Mutation notes on a minibinder against a C-CAP/cofactor C-like domain

The binder covers a patch made of a strand edge, a short helix and the loops around them, where exposed backbone lies beside aromatic and charged side chains. The target is a C-CAP/cofactor C-like domain-containing protein from lamiids, possibly a single domain of it, and the binder is an 81-residue minibinder. All structures and effects here come from computation, and none from experiment.

Target sequence: MAQNPGSLFQGLDLPGFQDRENEVMSMDFSKAGQDKTGGEFMLSDLRGCEVRLLGGVRALFVHKLKNCKVYVGPVTGSVLIEEAKGCVFLLASHQIRIHHATECDFYLRVRSRPIIEDSTGVRFAPYRLGYAGIERDLERANLCEESGYWANVDDFRWLRAV

Starting binder: MKRKKKKVSGDAKEIQKVAEEELRELGFSEEDINNKDVFYDVKKLPEGVIKKFVIHLPDTNSLFQLLLYKDGTYEFSELPN

The predicted pose of the binder on its target:
Amino acid sequence: MAQNPGSLFQGLDLPGFQDRENEVMSMDFSKAGQDKTGGEFMLSDLRGCEVRLLGGVRALFVHKLKNCKVYVGPVTGSVLIEEAKGCVFLLASHQIRIHHATECDFYLRVRSRPIIEDSTGVRFAPYRLGYAGIERDLERANLCEESGYWANVDDFRWLRAV
Amino acid sequence: MKRKKKKVSGDAKEIQKVAEEELRELGFSEEDINNKDVFYDVKKLPEGVIKKFVIHLPDTNSLFQLLLYKDGTYEFSELPN
């Protein structure tokens, strides 16, 4: 049965980690079957957590994270972040969109300019995550080449007066 | 502190190269320079500045700032810490 026929990210019933505090959590998608990446994955309502998502996913959705460290293998599609405070993200993806991030560091490998909105105290740096098989995962996601887009971010604050 | 007249494009590779040249001129070793962390800092910027970078040299715990101006010139200076 079709489970997600084009729904918005809000209210989606996706696999993921939600409503956790002061935990270390890990998922290794390279063990999901031969020649497969993980599907769509959700992180929501996490506080003081460390999250490792190895082996890559097709899409990552982040909603309401505080004081978290998030290490993600290559994402073959998009990452959407909605509300994050005091977090560190290591993300490799084709597209990344960030809304309402405060005091966050983003270590990025991307194929397009990241888009941010309503964010303050954010910094960007090159992606540097190591685990067995990451080179293969980067190649599978077509993310082997460093584009430099971590230093070219579209910030919609320029559309606001004063 | 002083504005450099050399023009740079703001491309990520060129910014890293320029930062390395400035650090080398200040006498840092190639090992220290190769271990540097460069952050693109998206904050309110001083008048005329279009990009701000923070450079951290972990082996010496040194902190630097590179400000790129609209006309392509830049400033490179050490930050207190």
């Amino acid at each position: 049965m079709a489970q997600n026929p084009g729904s918005l990210f809000q209210g989606l019933d996706l696999p993921g980690f939600q409503d956790r505090e002061n935990e270390v959590m890990s998922m290794d998608f390279s063990k999901a079957g031969q020649d497969k990446t993980g599907g769509e994955f959700m992180l929501s309502d996490l506080r003081g957590c460390e999250v490792r998502l190895l082996g890559g996913v097709r899409a990552l959705f982040v909603h309401k994270l505080k004081n978290c460290k998030v290490y993600v293998g290559p994402v073959t599609g998009s990452v959407l972040i909605e509300e994050a405070k005091g977090c560190v993200f290591l993300l490799a993806s084709h597209q990344i969109r960030i809304h309402h991030a405060t005091e966050c560091d983003f270590y990025l490998r991307v194929r397009s300019r990241p888009i941010i909105e309503d964010s303050t105290g954010v910094r960007f740096a090159p992606y540097r995550l190591g685990y067995a098989g990451i080179e293969r995962d980067l190649e599978r996601a077509n993310l082997c080449e460093e584009s430099g887009y971590w230093a070219n971010v579209d910030d919609f604050r320029w559309l606001r007066a004063v | 502190m002083k504005r450099k007249k050399k023009k740079v494009s703001g491309d990520a590779k060129e910014i890293q190269k320029v930062a390395e040249e400035e650090l080398r001129e200040l006498g840092f070793s190639e090992e220290d320079i190769n271990n540097k962390d460069v952050f693109y800092d998206v904050k309110k910027l001083p008048e005329g500045v279009i990009k701000k970078f923070v450079i951290h040299l972990p082996d010496t715990n040194s902190l630097f700032q590179l400000l790129l101006y609209k006309d392509g010139t830049y400033e490179f200076s050490e930050l207190p810490n």

In the starting model, binder Y40 and V42 form backbone hydrogen bonds with target F124 and V122. Binder A12, V38, Y40 and F53 gather around target W150, while binder F39 lies against target Y107, R123 and A125. Every mutation is in the binder, and each variant is compared with the reference, the best design up to that point.

Variant 1. On the matter of A12L, predicted binding suffers severely. In the reference, this alanine in the binder's first helix sits against target G148 and W150. With leucine, the complex can no longer be modelled reliably, so there are no new contacts to read. The likely cause is a gap too narrow for the larger side chain.

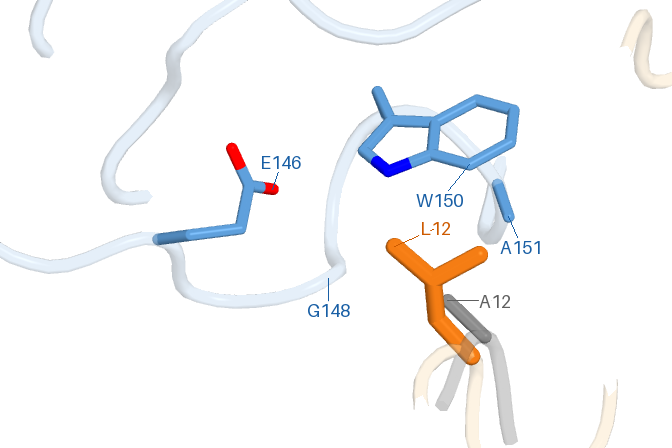
A12L is shown near target E146, G148, W150 and A151, with the old side chain in gray, the new one in orange and target residues in blue. Dashes in these pictures mark polar contacts in a single prediction; the text counts only contacts that most of the models share.

Variant 2. Note re F53Q: it greatly weakens predicted affinity for the target. The phenylalanine, on the binder's second strand, rests on target W150 and A151, and the glutamine variant finds no dependable placement. A flexible, polar amide is probably a poor substitute for a flat hydrocarbon ring on this nonpolar surface.

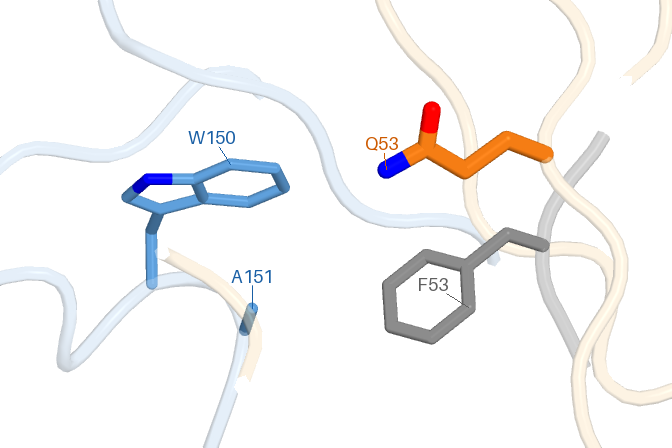
F53Q is shown with target W150 and A151.

Variant 3. Carrying F53Y, the binder is predicted to bind far worse than the reference. The ring that meets target W150 and A151 is retained, yet the binding mode becomes uncertain. The only addition is a hydroxyl, which may lack room or a hydrogen-bond partner. Both substitutions suggest a site that wants a wholly nonpolar ring.

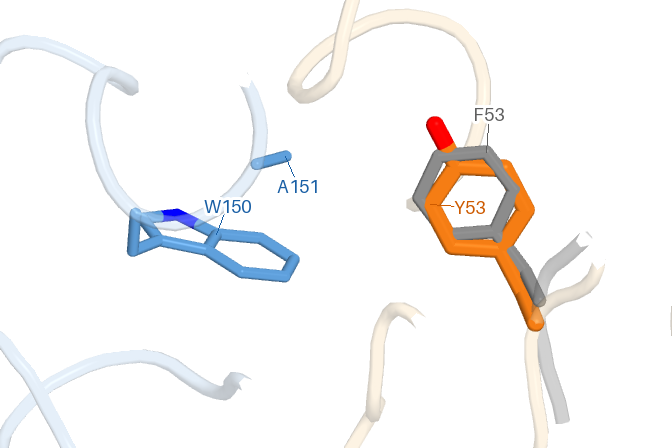
F53Y is shown beside target W150 and A151.

Variant 4. D41Q is likely an improvement in predicted binding. This position on the binder's first strand touches target R123 both before and after. Nearby, binder V42 gains contact with target I116 and V153, and binder K43 gains a hydrogen bond to the backbone of target S119. Two hydrogen bonds are lost: the backbone link from binder V42 to target V122, and the one from binder K51 to target N152. The longer side chain may let the strand settle differently, but this mixed exchange gives no clear explanation. The variant becomes the reference.

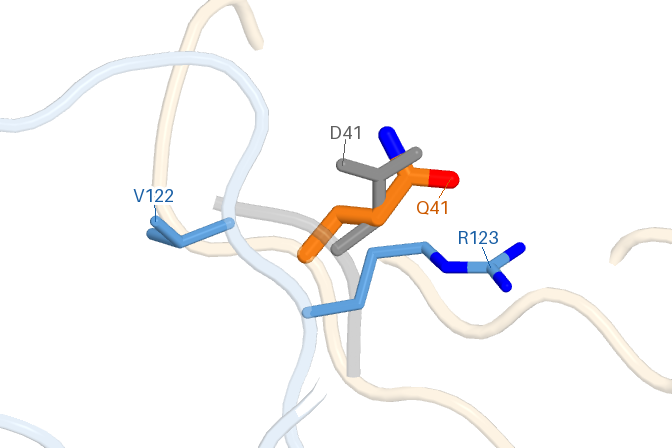
D41Q is shown with target V122 and R123.

Variant 5. Flag on A12V: a large predicted affinity loss. Replacing the alanine that faces target G148 and W150 again leaves no trustworthy model of the complex. Valine is smaller than leucine but branches close to the backbone and is less suited to helices, so even this modest increase in size seems too much.

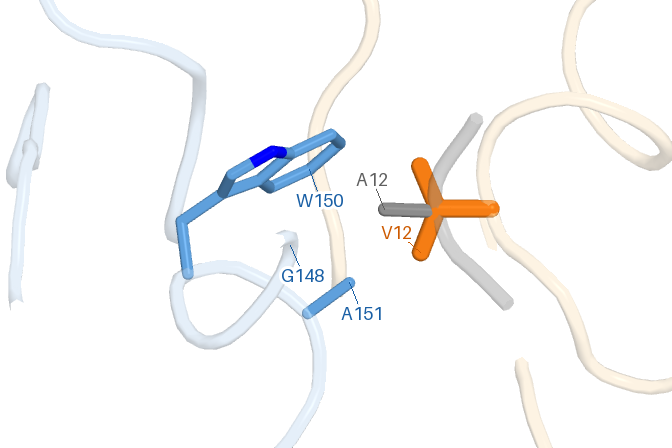
A12V is shown near target G148, W150 and A151.

Variant 6. On the matter of D37S, computed binding falls sharply. The aspartate, on the binder's first strand, forms a salt bridge with target R128. Serine is shorter and uncharged, and the variant has no well-defined position on the target. The charge pair plausibly anchors this end of the strand.

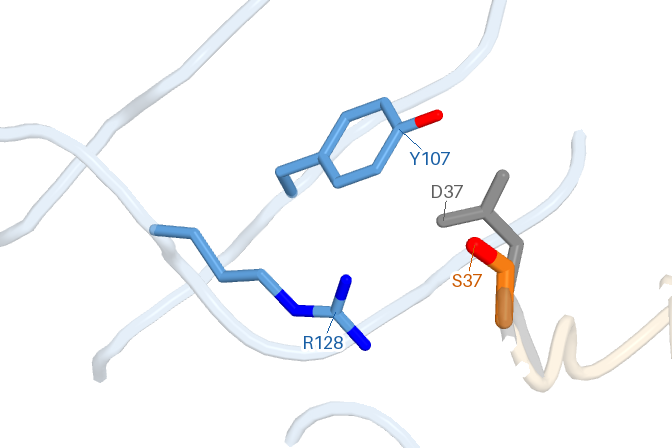
D37S is shown with target Y107 and R128.

Variant 7. Note re Y40A: it weakens modelled affinity for the target by a wide margin. The tyrosine lies against target F124, W150, A151 and V153, and its backbone hydrogen-bonds to F124. Alanine could in principle keep that bond, but no reliable complex emerges. A lone methyl group probably leaves too much of this hydrophobic site empty.

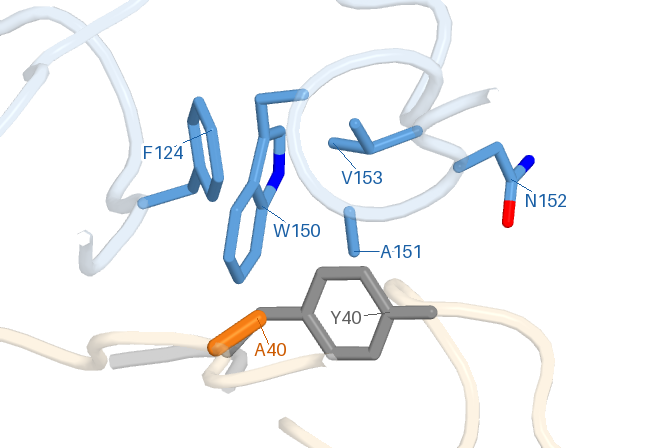
Y40A is shown among target F124, W150, A151, N152 and V153.

Variant 8. Carrying A12G, the binder is predicted to bind better than the reference. The alanine's contacts with target G148 and W150 give way to a backbone-to-backbone hydrogen bond with G148. Binder K13 now reaches target E146 and S147, and the backbone of binder K36 hydrogen-bonds to target R128, although binder V42 loses its contacts with target I116 and V153. Removing the side chain appears to let the helix approach more closely, which also fits the losses with leucine and valine. G12 joins Q41 in the reference.

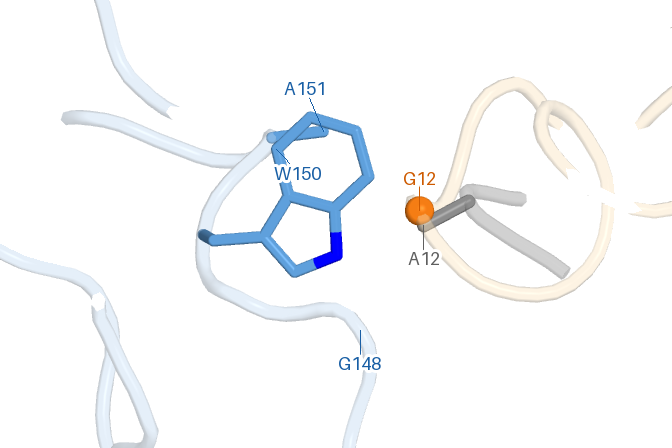
A12G is shown near target G148, W150 and A151.

Variant 9. D11N is likely a gain in computed affinity. The aspartate, in the loop just before the binder's first helix, only grazes target G148, A151 and N152. Asparagine sits against G148 and hydrogen-bonds to the backbone of target S147. Its amide can donate a hydrogen bond to a backbone carbonyl, which a charged aspartate cannot, and this may account for the gain. N11 is carried forward.

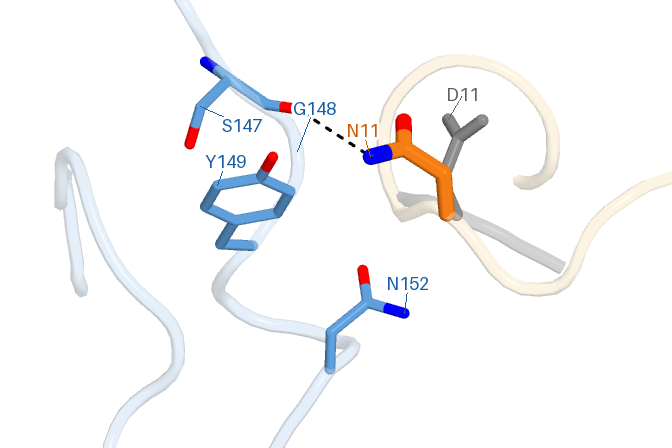
D11N is shown with target S147, G148, Y149 and N152.

Variant 10. Flag on Y40L with Q41E: a predicted affinity gain. Leucine keeps the backbone bond to target F124 and the contacts with F124, A151 and V153, giving up only W150. Glutamate touches target R123 as glutamine does, with no salt bridge seen despite the complementary charge. Binder V42 recovers its backbone bond to target V122 and also rests against that residue. Set beside Y40A, this suggests that position 40 needs hydrophobic bulk but not necessarily a ring. Neither mutation is tested alone, so the credit cannot be divided, and both enter the reference.

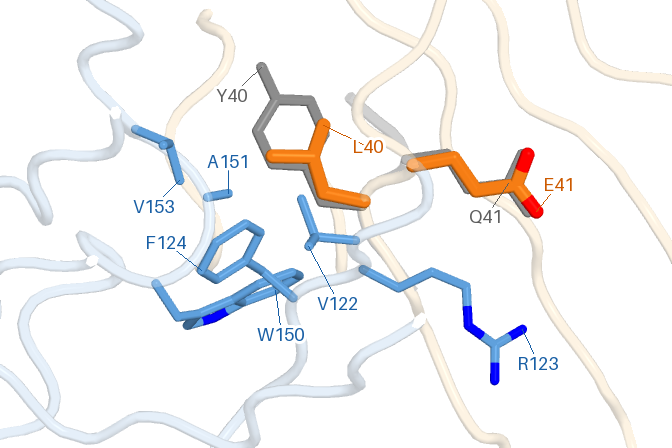
Y40L and Q41E are shown with target V122, R123, F124, W150, A151 and V153.

Variant 11. On the matter of Q16E, predicted binding is essentially unaffected. Both residues lean on target W150 from the binder's first helix. They are nearly the same shape, so the contact may depend more on shape than on charge. The reference keeps Q16.

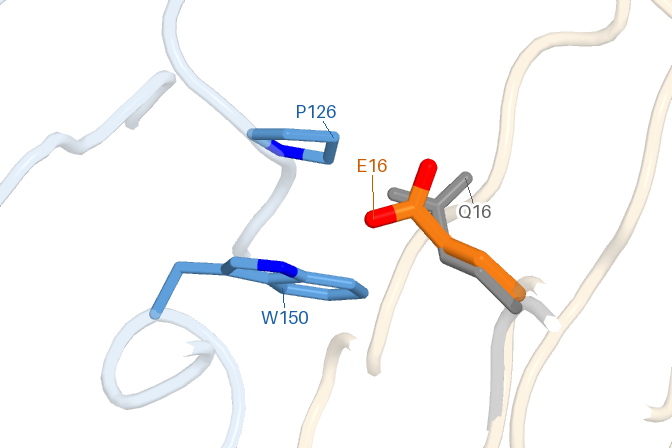
Q16E is shown near target P126 and W150.

Variant 12. Note re H56E: it leaves expected affinity for the target about as is. The histidine, on the binder's second strand, has no consistent contact with the target, whereas glutamate forms a salt bridge with target R123. The new pair may repay little more than the cost of displacing water from two charges. The mutation is not kept.

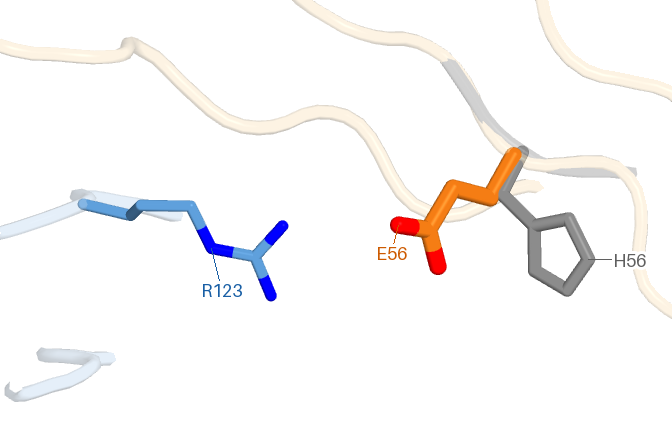
H56E is shown with target R123.

Variant 13. Carrying L45A, the binder is predicted to bind worse than the reference. Neither residue at this binder loop position makes lasting contact with the target, so the contacts do not explain the loss. Leucine might help to hold the loop in shape, and it stays.

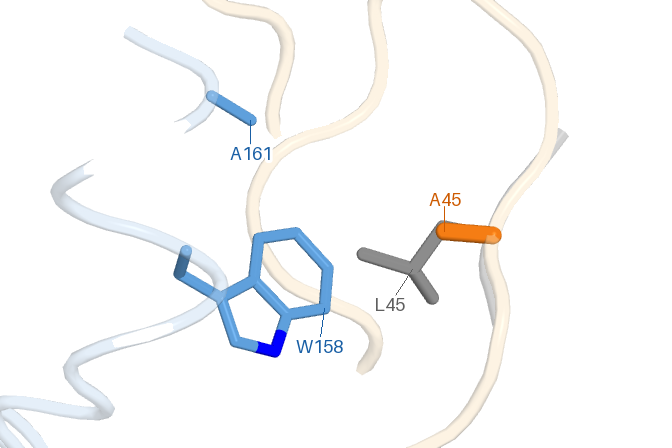
L45A is shown with target W158 and A161.

Variant 14. N34K is likely a wash for predicted binding. In the binder's second helix, asparagine and lysine alike only brush target R128. The added positive charge is presumably too peripheral to matter, and the reference is unchanged.

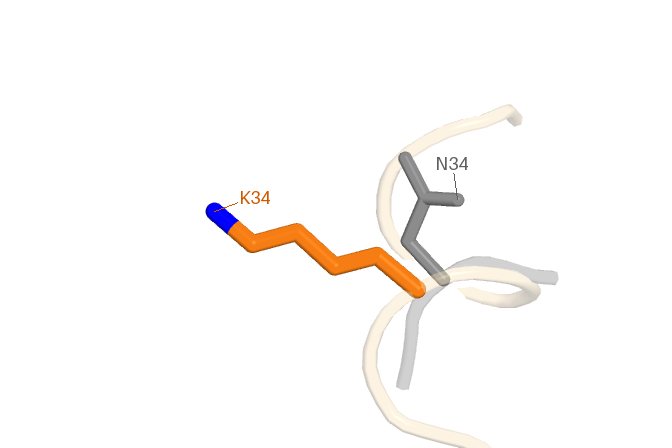
N34K is shown with no target residue close enough to draw.

Variant 15. Flag on F28Y: little or no change in modelled affinity. Neither ring makes regular contact with the target from this binder loop. That may be why an added hydroxyl is tolerated here and so costly at position 53. F28 is retained.

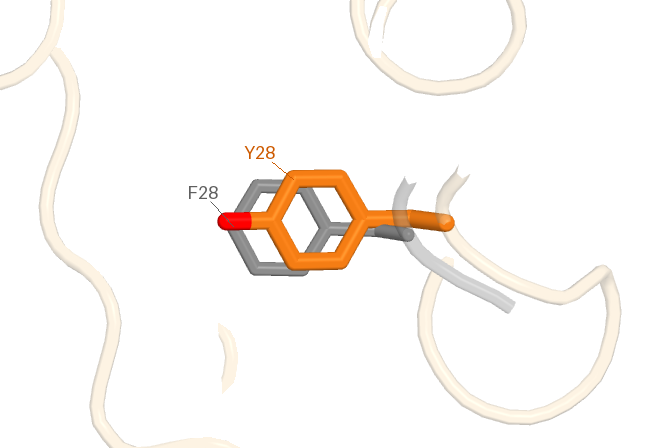
F28Y is shown with no target residue in drawing range.

The best design overall is variant 10, which differs from the start by D11N, A12G, Y40L and D41E. It is predicted to bind far better than the starting binder, and its interface is modelled with confidence.

Final binder: MKRKKKKVSGNGKEIQKVAEEELRELGFSEEDINNKDVFLEVKKLPEGVIKKFVIHLPDTNSLFQLLLYKDGTYEFSELPN

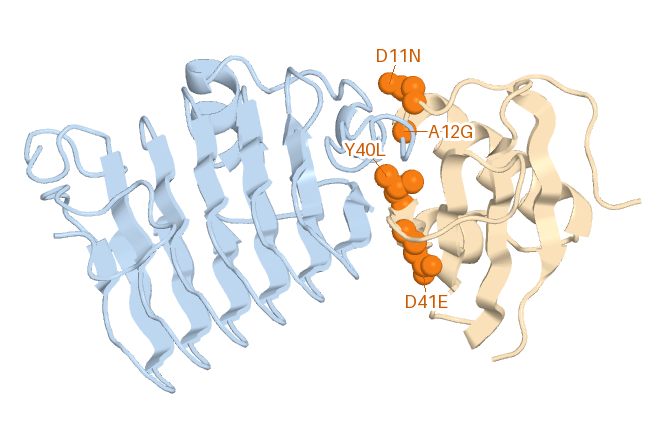
The final complex is shown with the target in pale blue, the binder in pale orange and the side chains that differ from the start as orange spheres.

Against this target, the predictions favor a binder that pairs with the exposed strand edge, using the backbone at positions 40 and 42 to meet target F124 and V122. They favor a substantial hydrophobic side chain at binder 40, facing target F124, A151 and V153, and phenylalanine at 53, against target W150 and A151. Binder V38 and F39 add further nonpolar contacts in the models, though neither is varied.

Around this core, the predictions favor aspartate at binder 37 for target R128, and glycine at 12 for a close backbone approach to target G148. Asparagine at 11 supplies hydrogen bonds to target S147 and, in the final model, N152. Position 41, beside target R123, does well with glutamine or, in the company of L40, glutamate.

The changes to avoid are added bulk at binder 12, polar groups at 53, loss of the acid at 37, and trimming 40 or 45 to alanine. New charges at 16, 34 and 56 bring no predicted benefit, even where one forms a salt bridge.